# Substitutions in a minibinder against a RelE/ParE family toxin

A methionine near the end of a helix marks this site on the target, a type II toxin-antitoxin system RelE/ParE family toxin. Acidic residues lie earlier on the same helix, and a largely hydrophobic loop follows it. A 63-residue minibinder meets this surface with its second and third helices and its C-terminal loop.

Target sequence: MFFYKTPAGNEPVRNWLKVLPPEEKKSIGEDIKAVEMSWPIGLPLVRKMDAELWEVRTDLPNKISRVVFTVWKGFMVLLHGIMKKSQKTPQEDLELAKKRRNAVRRGGATDEE

Starting binder: MSELEKLLEIARKGIRTEADARKAAQALVEAGKSIDPEERELYREVLRELIDVGIKNGWLEEI

Predicted starting complex, target first:
Amino acid sequence: MFFYKTPAGNEPVRNWLKVLPPEEKKSIGEDIKAVEMSWPIGLPLVRKMDAELWEVRTDLPNKISRVVFTVWKGFMVLLHGIMKKSQKTPQEDLELAKKRRNAVRRGGATDEE
Amino acid sequence: MSELEKLLEIARKGIRTEADARKAAQALVEAGKSIDPEERELYREVLRELIDVGIKNGWLEEI
Repeated sequence: MFFYKTPAGNEPVRNWLKVLPPEEKKSIGEDIKAVEMSWPIGLPLVRKMDAELWEVRTDLPNKISRVVFTVWKGFMVLLHGIMKKSQKTPQEDLELAKKRRNAVRRGGATDEE
Repeated sequence: MSELEKLLEIARKGIRTEADARKAAQALVEAGKSIDPEERELYREVLRELIDVGIKNGWLEEI
């Protein structure tokens, strides 16, 4: 499992997790690990959003966490974290995740290759 | 014995291969589709045991 890294070297999902309350980070981290261990069987934790694009949902008090990922060469790559009360991932967040997926899949996971 | 209790015993007894750990995780996620609310803590306990197995064996990294 990898965190998507921007050209500037930032890891948006890592930074996003870092600022969450500890209990929320723990629950989200456990669900991410559950998906990693069980892949490709991720239901009901996982919802497919587009080609090679899925999200891990974690129900939290009064909100829903969504972590969007792709799978490249057998590795989960965490692309974008979203904290919303709604059941729907906003179009803007989906488009960002698609761009990051494309960048990962076009360039590959250079640290492991 | 419930499916969750069987999986907990398997995880605690030790899992020797990554393939067997993944099968156990797949069974856990499948069992989680139909558990009662009172079983959620047991589900989470099994999940934590499987994560620990994966980390200890180098199949998973900590977040």

All structures and binding effects here are computed predictions, not measurements. Each trial modifies the template, meaning the best design so far.

## Trial 1: I51K

Binder I51, on helix 3, rests against target E30 and K33. The model suggests that I51K leaves affinity far lower than before. The variant has no reliable bound position, plausibly because a charge replaces hydrophobic packing beside a target lysine.

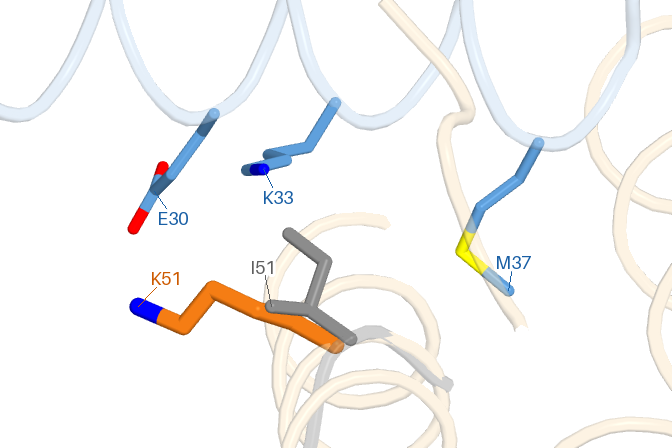
I51K is overlaid on the earlier pose, with the old side chain gray, the new one orange and target E30, K33 and M37 blue. Each close-up shows one of several predicted models, with close polar atoms joined by dashes; the discussion ignores those that don't recur across predictions.

## Trial 2: L42F+R48D

On binder helix 3, L42 has no consistent target contact, while R48 lies against target E30. With both substitutions, the complex is predicted to form far less readily. No dependable structure emerges. Repulsion between the aspartate and target E30 is a likely cause, though L42F may contribute.

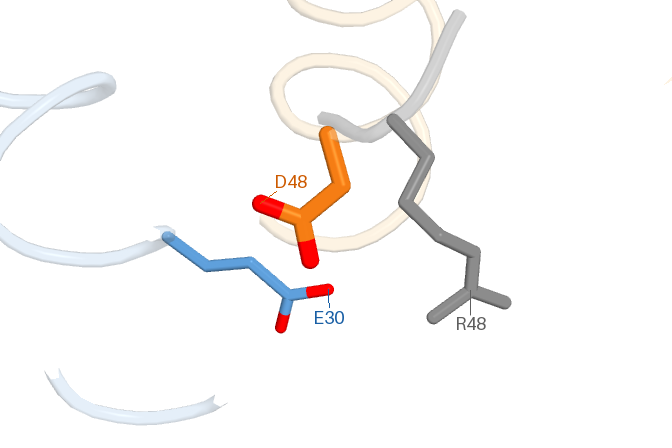
R48D is shown with target E30.

## Trial 3: K33R

Binder K33, on helix 2, touches L43 in the target's loop. Here is what K33R does in the model: it raises affinity. The arginine lies against target P44, where its broad, flat end may fit better. K33R enters the template.

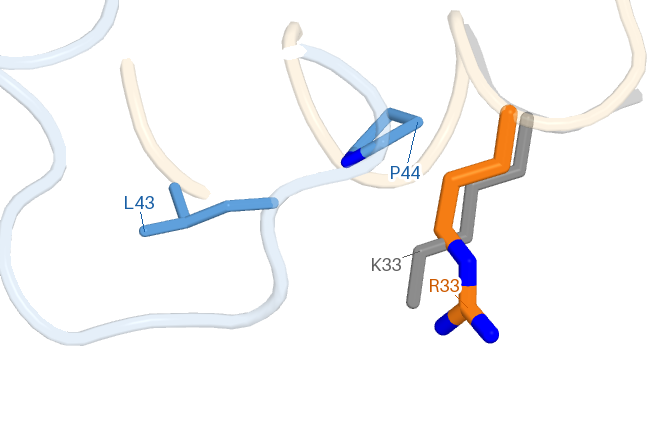
Binder K33R is shown with target L43 and P44.

## Trial 4: V29Y+R44H

Binder V29, on helix 2, contacts target S38, and binder R44, on helix 3, forms salt bridges with target E30 and D31. The pair leaves predicted affinity much lower. The binder cannot be placed with confidence, which could reflect crowding by tyrosine, lost charge pairing or both.

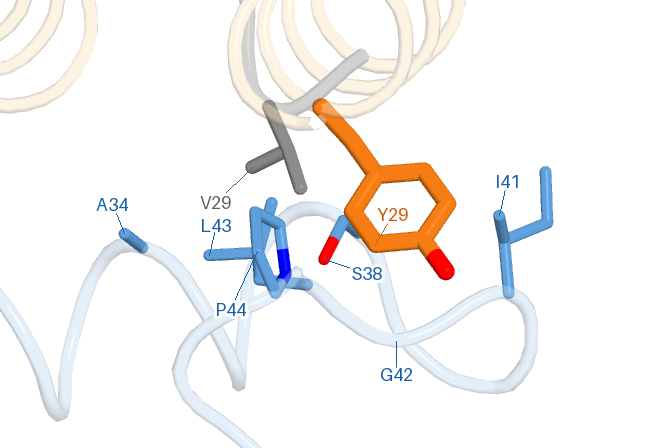
V29Y is shown with target S38, I41 and L43 and their neighbors.

## Trial 5: A25N

Binder A25, on helix 2, sits against target M37 and S38. If it becomes asparagine, the complex is expected to form much less readily. No clear binding mode remains, suggesting that this spot has little room for a larger, polar group.

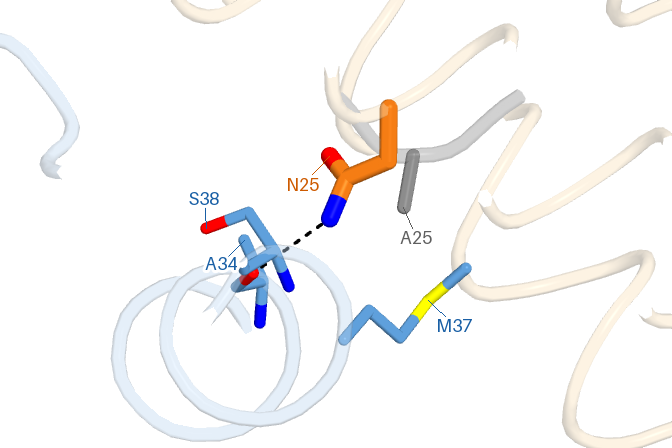
A25N is shown with target A34, M37 and S38.

## Trial 6: R22K+L60P

Binder R22, on helix 2, hydrogen-bonds to the backbone of target E36, M37 and W39. Binder L60, in the terminal loop, covers target K33, E36 and M37. Together the substitutions sharply lower computed affinity, and the bound arrangement becomes uncertain. Lysine offers fewer hydrogen-bonding options and proline restricts the backbone, so either could be responsible.

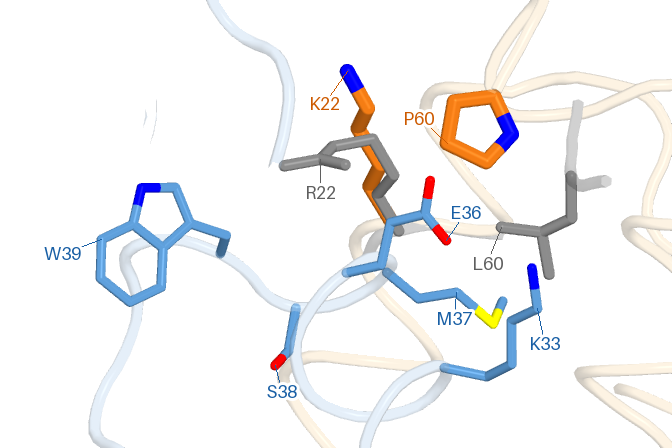
R22K+L60P is overlaid on the earlier pose beside target K33, E36, M37 and W39.

## Trial 7: R44A

Binder R44, the partner of target E30 and D31, now changes alone. The model suggests that R44A leaves affinity far lower. It finds no convincing complex, probably because alanine cannot pair with the acidic patch.

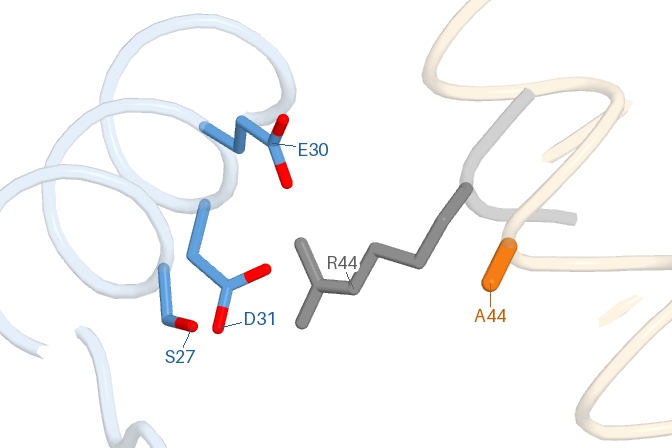
R44A is shown with target S27, E30 and D31.

## Trial 8: I63F

I63, the binder's C-terminal residue, touches target M1, G29, I32 and K33. With phenylalanine here, the complex is predicted to form more readily. The ring keeps those contacts and also reaches target F3 and L17, apparently filling a hydrophobic recess more completely. I63F joins the template.

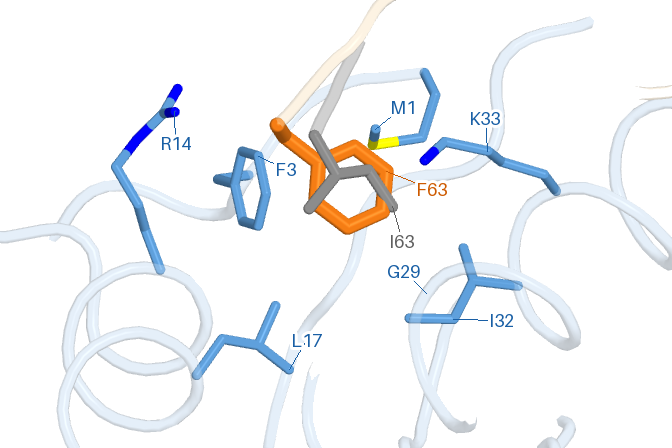
I63F is shown with target M1, F3, L17, G29, I32 and K33.

## Trial 9: R48W

In this template, binder R48 forms a salt bridge with target E30 while lying near the like-charged target K26. R48W greatly lowers modelled affinity. Tryptophan contacts and hydrogen-bonds to target E30, but binder L47 loses its contact there. Binder V29 gains target I41, and binder L60 gains target K33. The lost charge pairing seems to outweigh these gains, consistent with the earlier R48D pair.

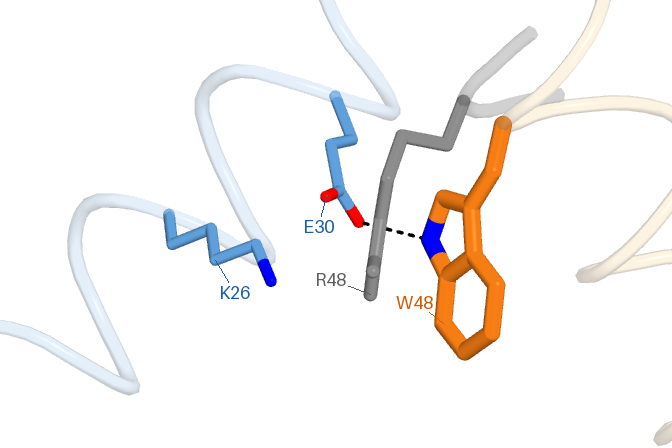
R48W is shown with target K26 and E30.

## Trial 10: Q26R+L47I

Binder Q26, on helix 2, hydrogen-bonds to the backbone of target S38 and touches target S38 and I41. Binder L47, on helix 3, rests on target E30 and A34. The pair leaves predicted affinity far lower. Both new residues keep those contacts, and arginine adds a backbone hydrogen bond to target W39, so the contacts do not explain the loss.

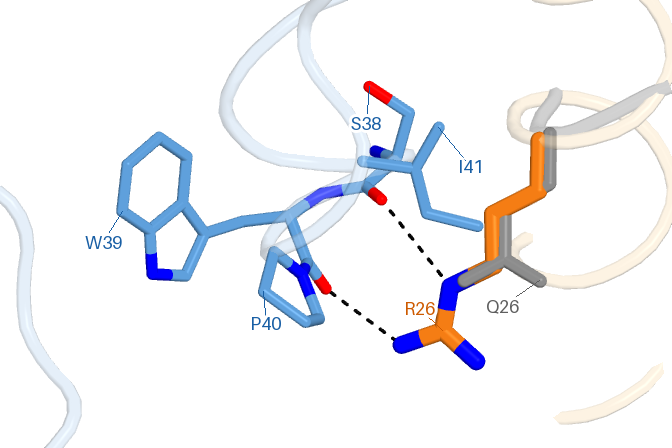
Q26R is shown with target S38, W39, P40 and I41.

## Trial 11: Y43F

Binder Y43, on helix 3, only grazes target L45. With phenylalanine in its place, the complex is expected to form less readily. The new ring has no persistent target contact. The hydroxyl evidently helps, but so marginal a contact does not show why.

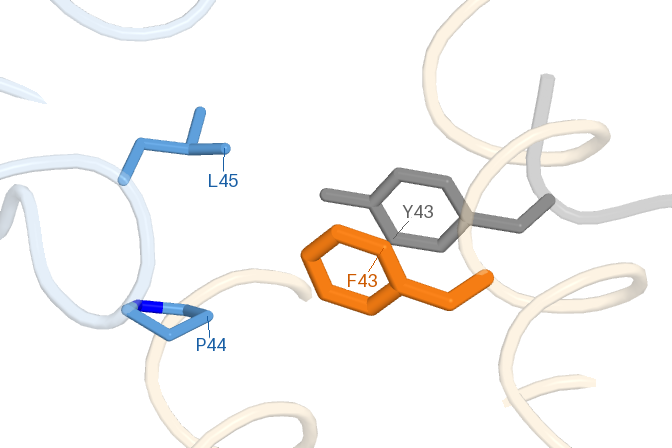
Y43F is shown with target P44 and L45.

## Trial 12: Q26R+E61K

Binder Q26 engages target S38 and I41, while binder E61, in the terminal loop, brushes target M1 and K33. This pair raises computed affinity. Arginine keeps target S38 but gives up target I41, and lysine only skims target K33. Elsewhere, binder V29 gains target I41 and L45, binder R33 hydrogen-bonds to the backbone of target L43, and binder A25 loses target S38.

Better seating against the target's loop may explain the gain, though neither substitution is isolated. The result also casts suspicion on L47I in trial 10. Both Q26R and E61K enter the template.

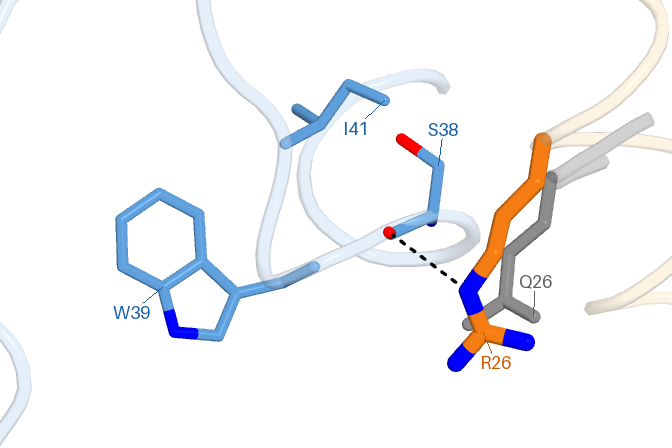
Q26R is shown with target S38, W39 and I41.

## Trial 13: R44K

Binder R44 still bridges target E30 and D31. The model suggests that R44K leaves affinity lower than before. Lysine makes no lasting target contact, although binder A25 regains target S38. The penalty is milder than for alanine, so charge probably helps, while arginine's reach and forked end seem necessary for the salt bridges.

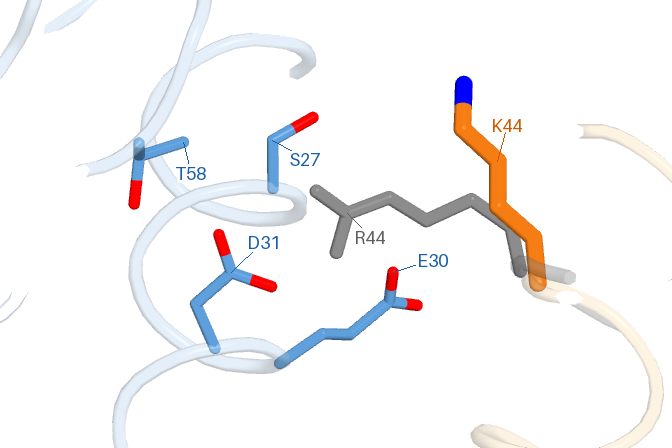
R44K is shown with target S27, E30, D31 and T58.

## Trial 14: R33Q+L50E

Binder R33 bonds to the backbone of target L43 and lies against target P44. Binder L50, on helix 3, contacts target M37. After both substitutions, the complex is predicted to form far less readily. Its geometry is unresolved. A carboxylate against methionine is probably costly, but loss of the arginine may matter too.

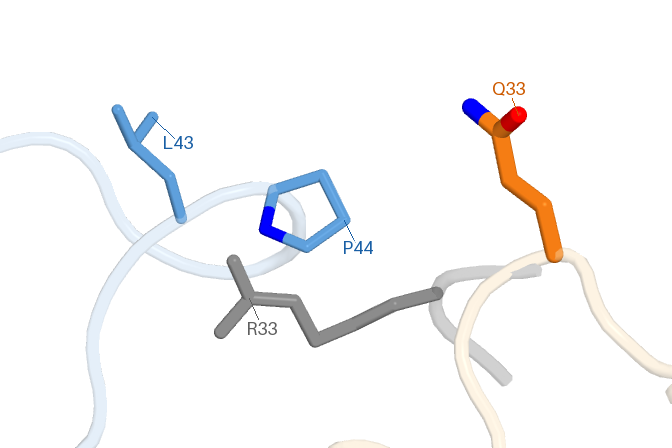
R33Q is overlaid on the earlier pose beside target L43 and P44.

## Trial 15: L47S+E62A

Binder L47 sits on target E30 and A34, and binder E62, in the terminal loop, makes only glancing contact with target K33. The pair steeply lowers predicted affinity. No trustworthy placement results. Lost leucine packing is the likelier cause, though it is not tested alone.

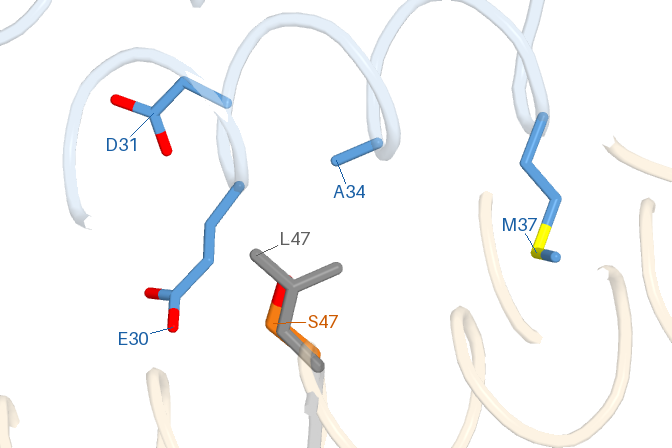
L47S is shown with target E30, D31, A34 and M37.

## Trial 16: L47F+F63L

Binder L47 contacts target E30 and A34, while binder F63 occupies the recess that includes target F3 and L17. The model suggests that this swap leaves affinity much lower. Binder F47 retains only target A34, and binder L63 falls short of target L17. Helix 2 contacts also shift, with binder R33 losing target L43 and P44. Poorer shape matching at either position could be responsible.

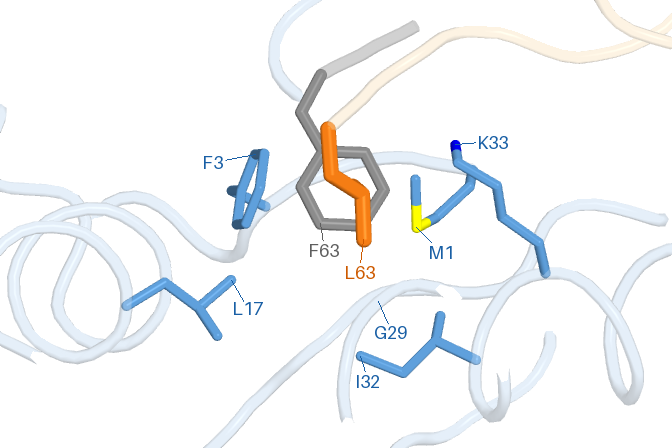
F63L is shown with target M1, F3, L17, G29, I32 and K33.

## Trial 17: A21L+E30M

On binder helix 2, A21 has no regular target contact and E30 lightly brushes target I41. With both substitutions, the complex is expected to form more readily. Leucine now reaches target M37, while the new methionine stays at the fringe of target I41. Added hydrophobic cover on target M37 is a plausible reason, but the contributions are not separated. Both are kept.

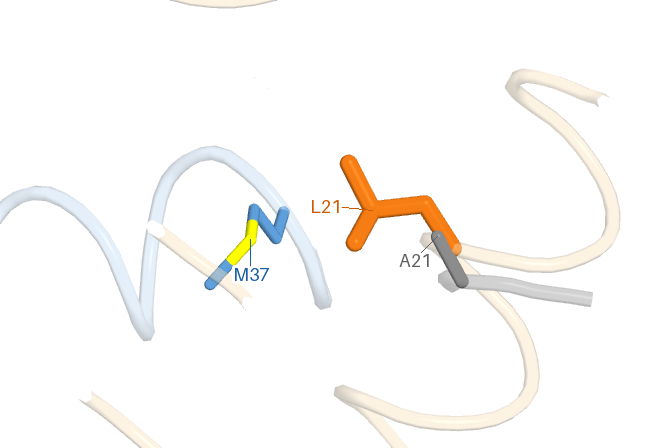
A21L is shown with target M37.

## The resulting design

The best design carries A21L+Q26R+E30M+K33R+E61K+I63F. It is predicted to bind far better than the start, and its interface is modelled with confidence.

Final binder: MSELEKLLEIARKGIRTEADLRKAARALVMAGRSIDPEERELYREVLRELIDVGIKNGWLKEF

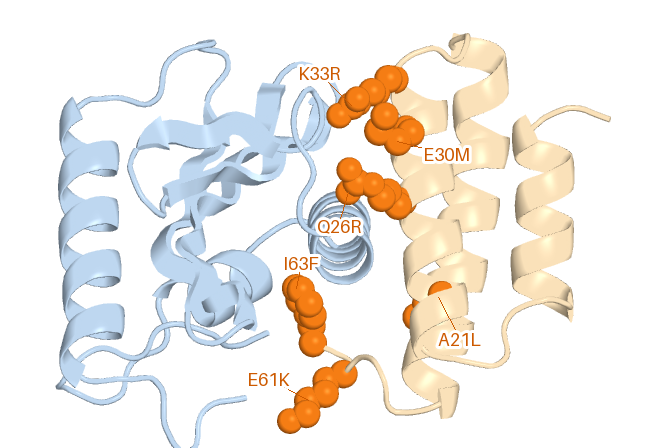
The final complex shows the target in pale blue and the binder in pale orange, with side chains that differ from the start as orange spheres.

## What this target wants from a binder

The predictions favor nonpolar cover around target M37, supplied by binder L21, L50, L60 and a small A25. Target E30 and D31 call for arginine at binder positions 44 and 48, with binder L47 and I51 packed alongside. At binder position 63, phenylalanine reaches target L17, which isoleucine and leucine miss. From target E36 into the following loop, the favored arrangement uses binder R22, R26 and R33 for hydrogen bonds to the target's backbone, and a compact V29 against target I41 and L45.

On the binder, the predictions argue against lysine at 51, asparagine at 25, removing the Y43 hydroxyl and replacing R44 or R48. Paired substitutions add less certain warnings against a charge at 50, bulk at 29, proline at 60 and reshaping L47.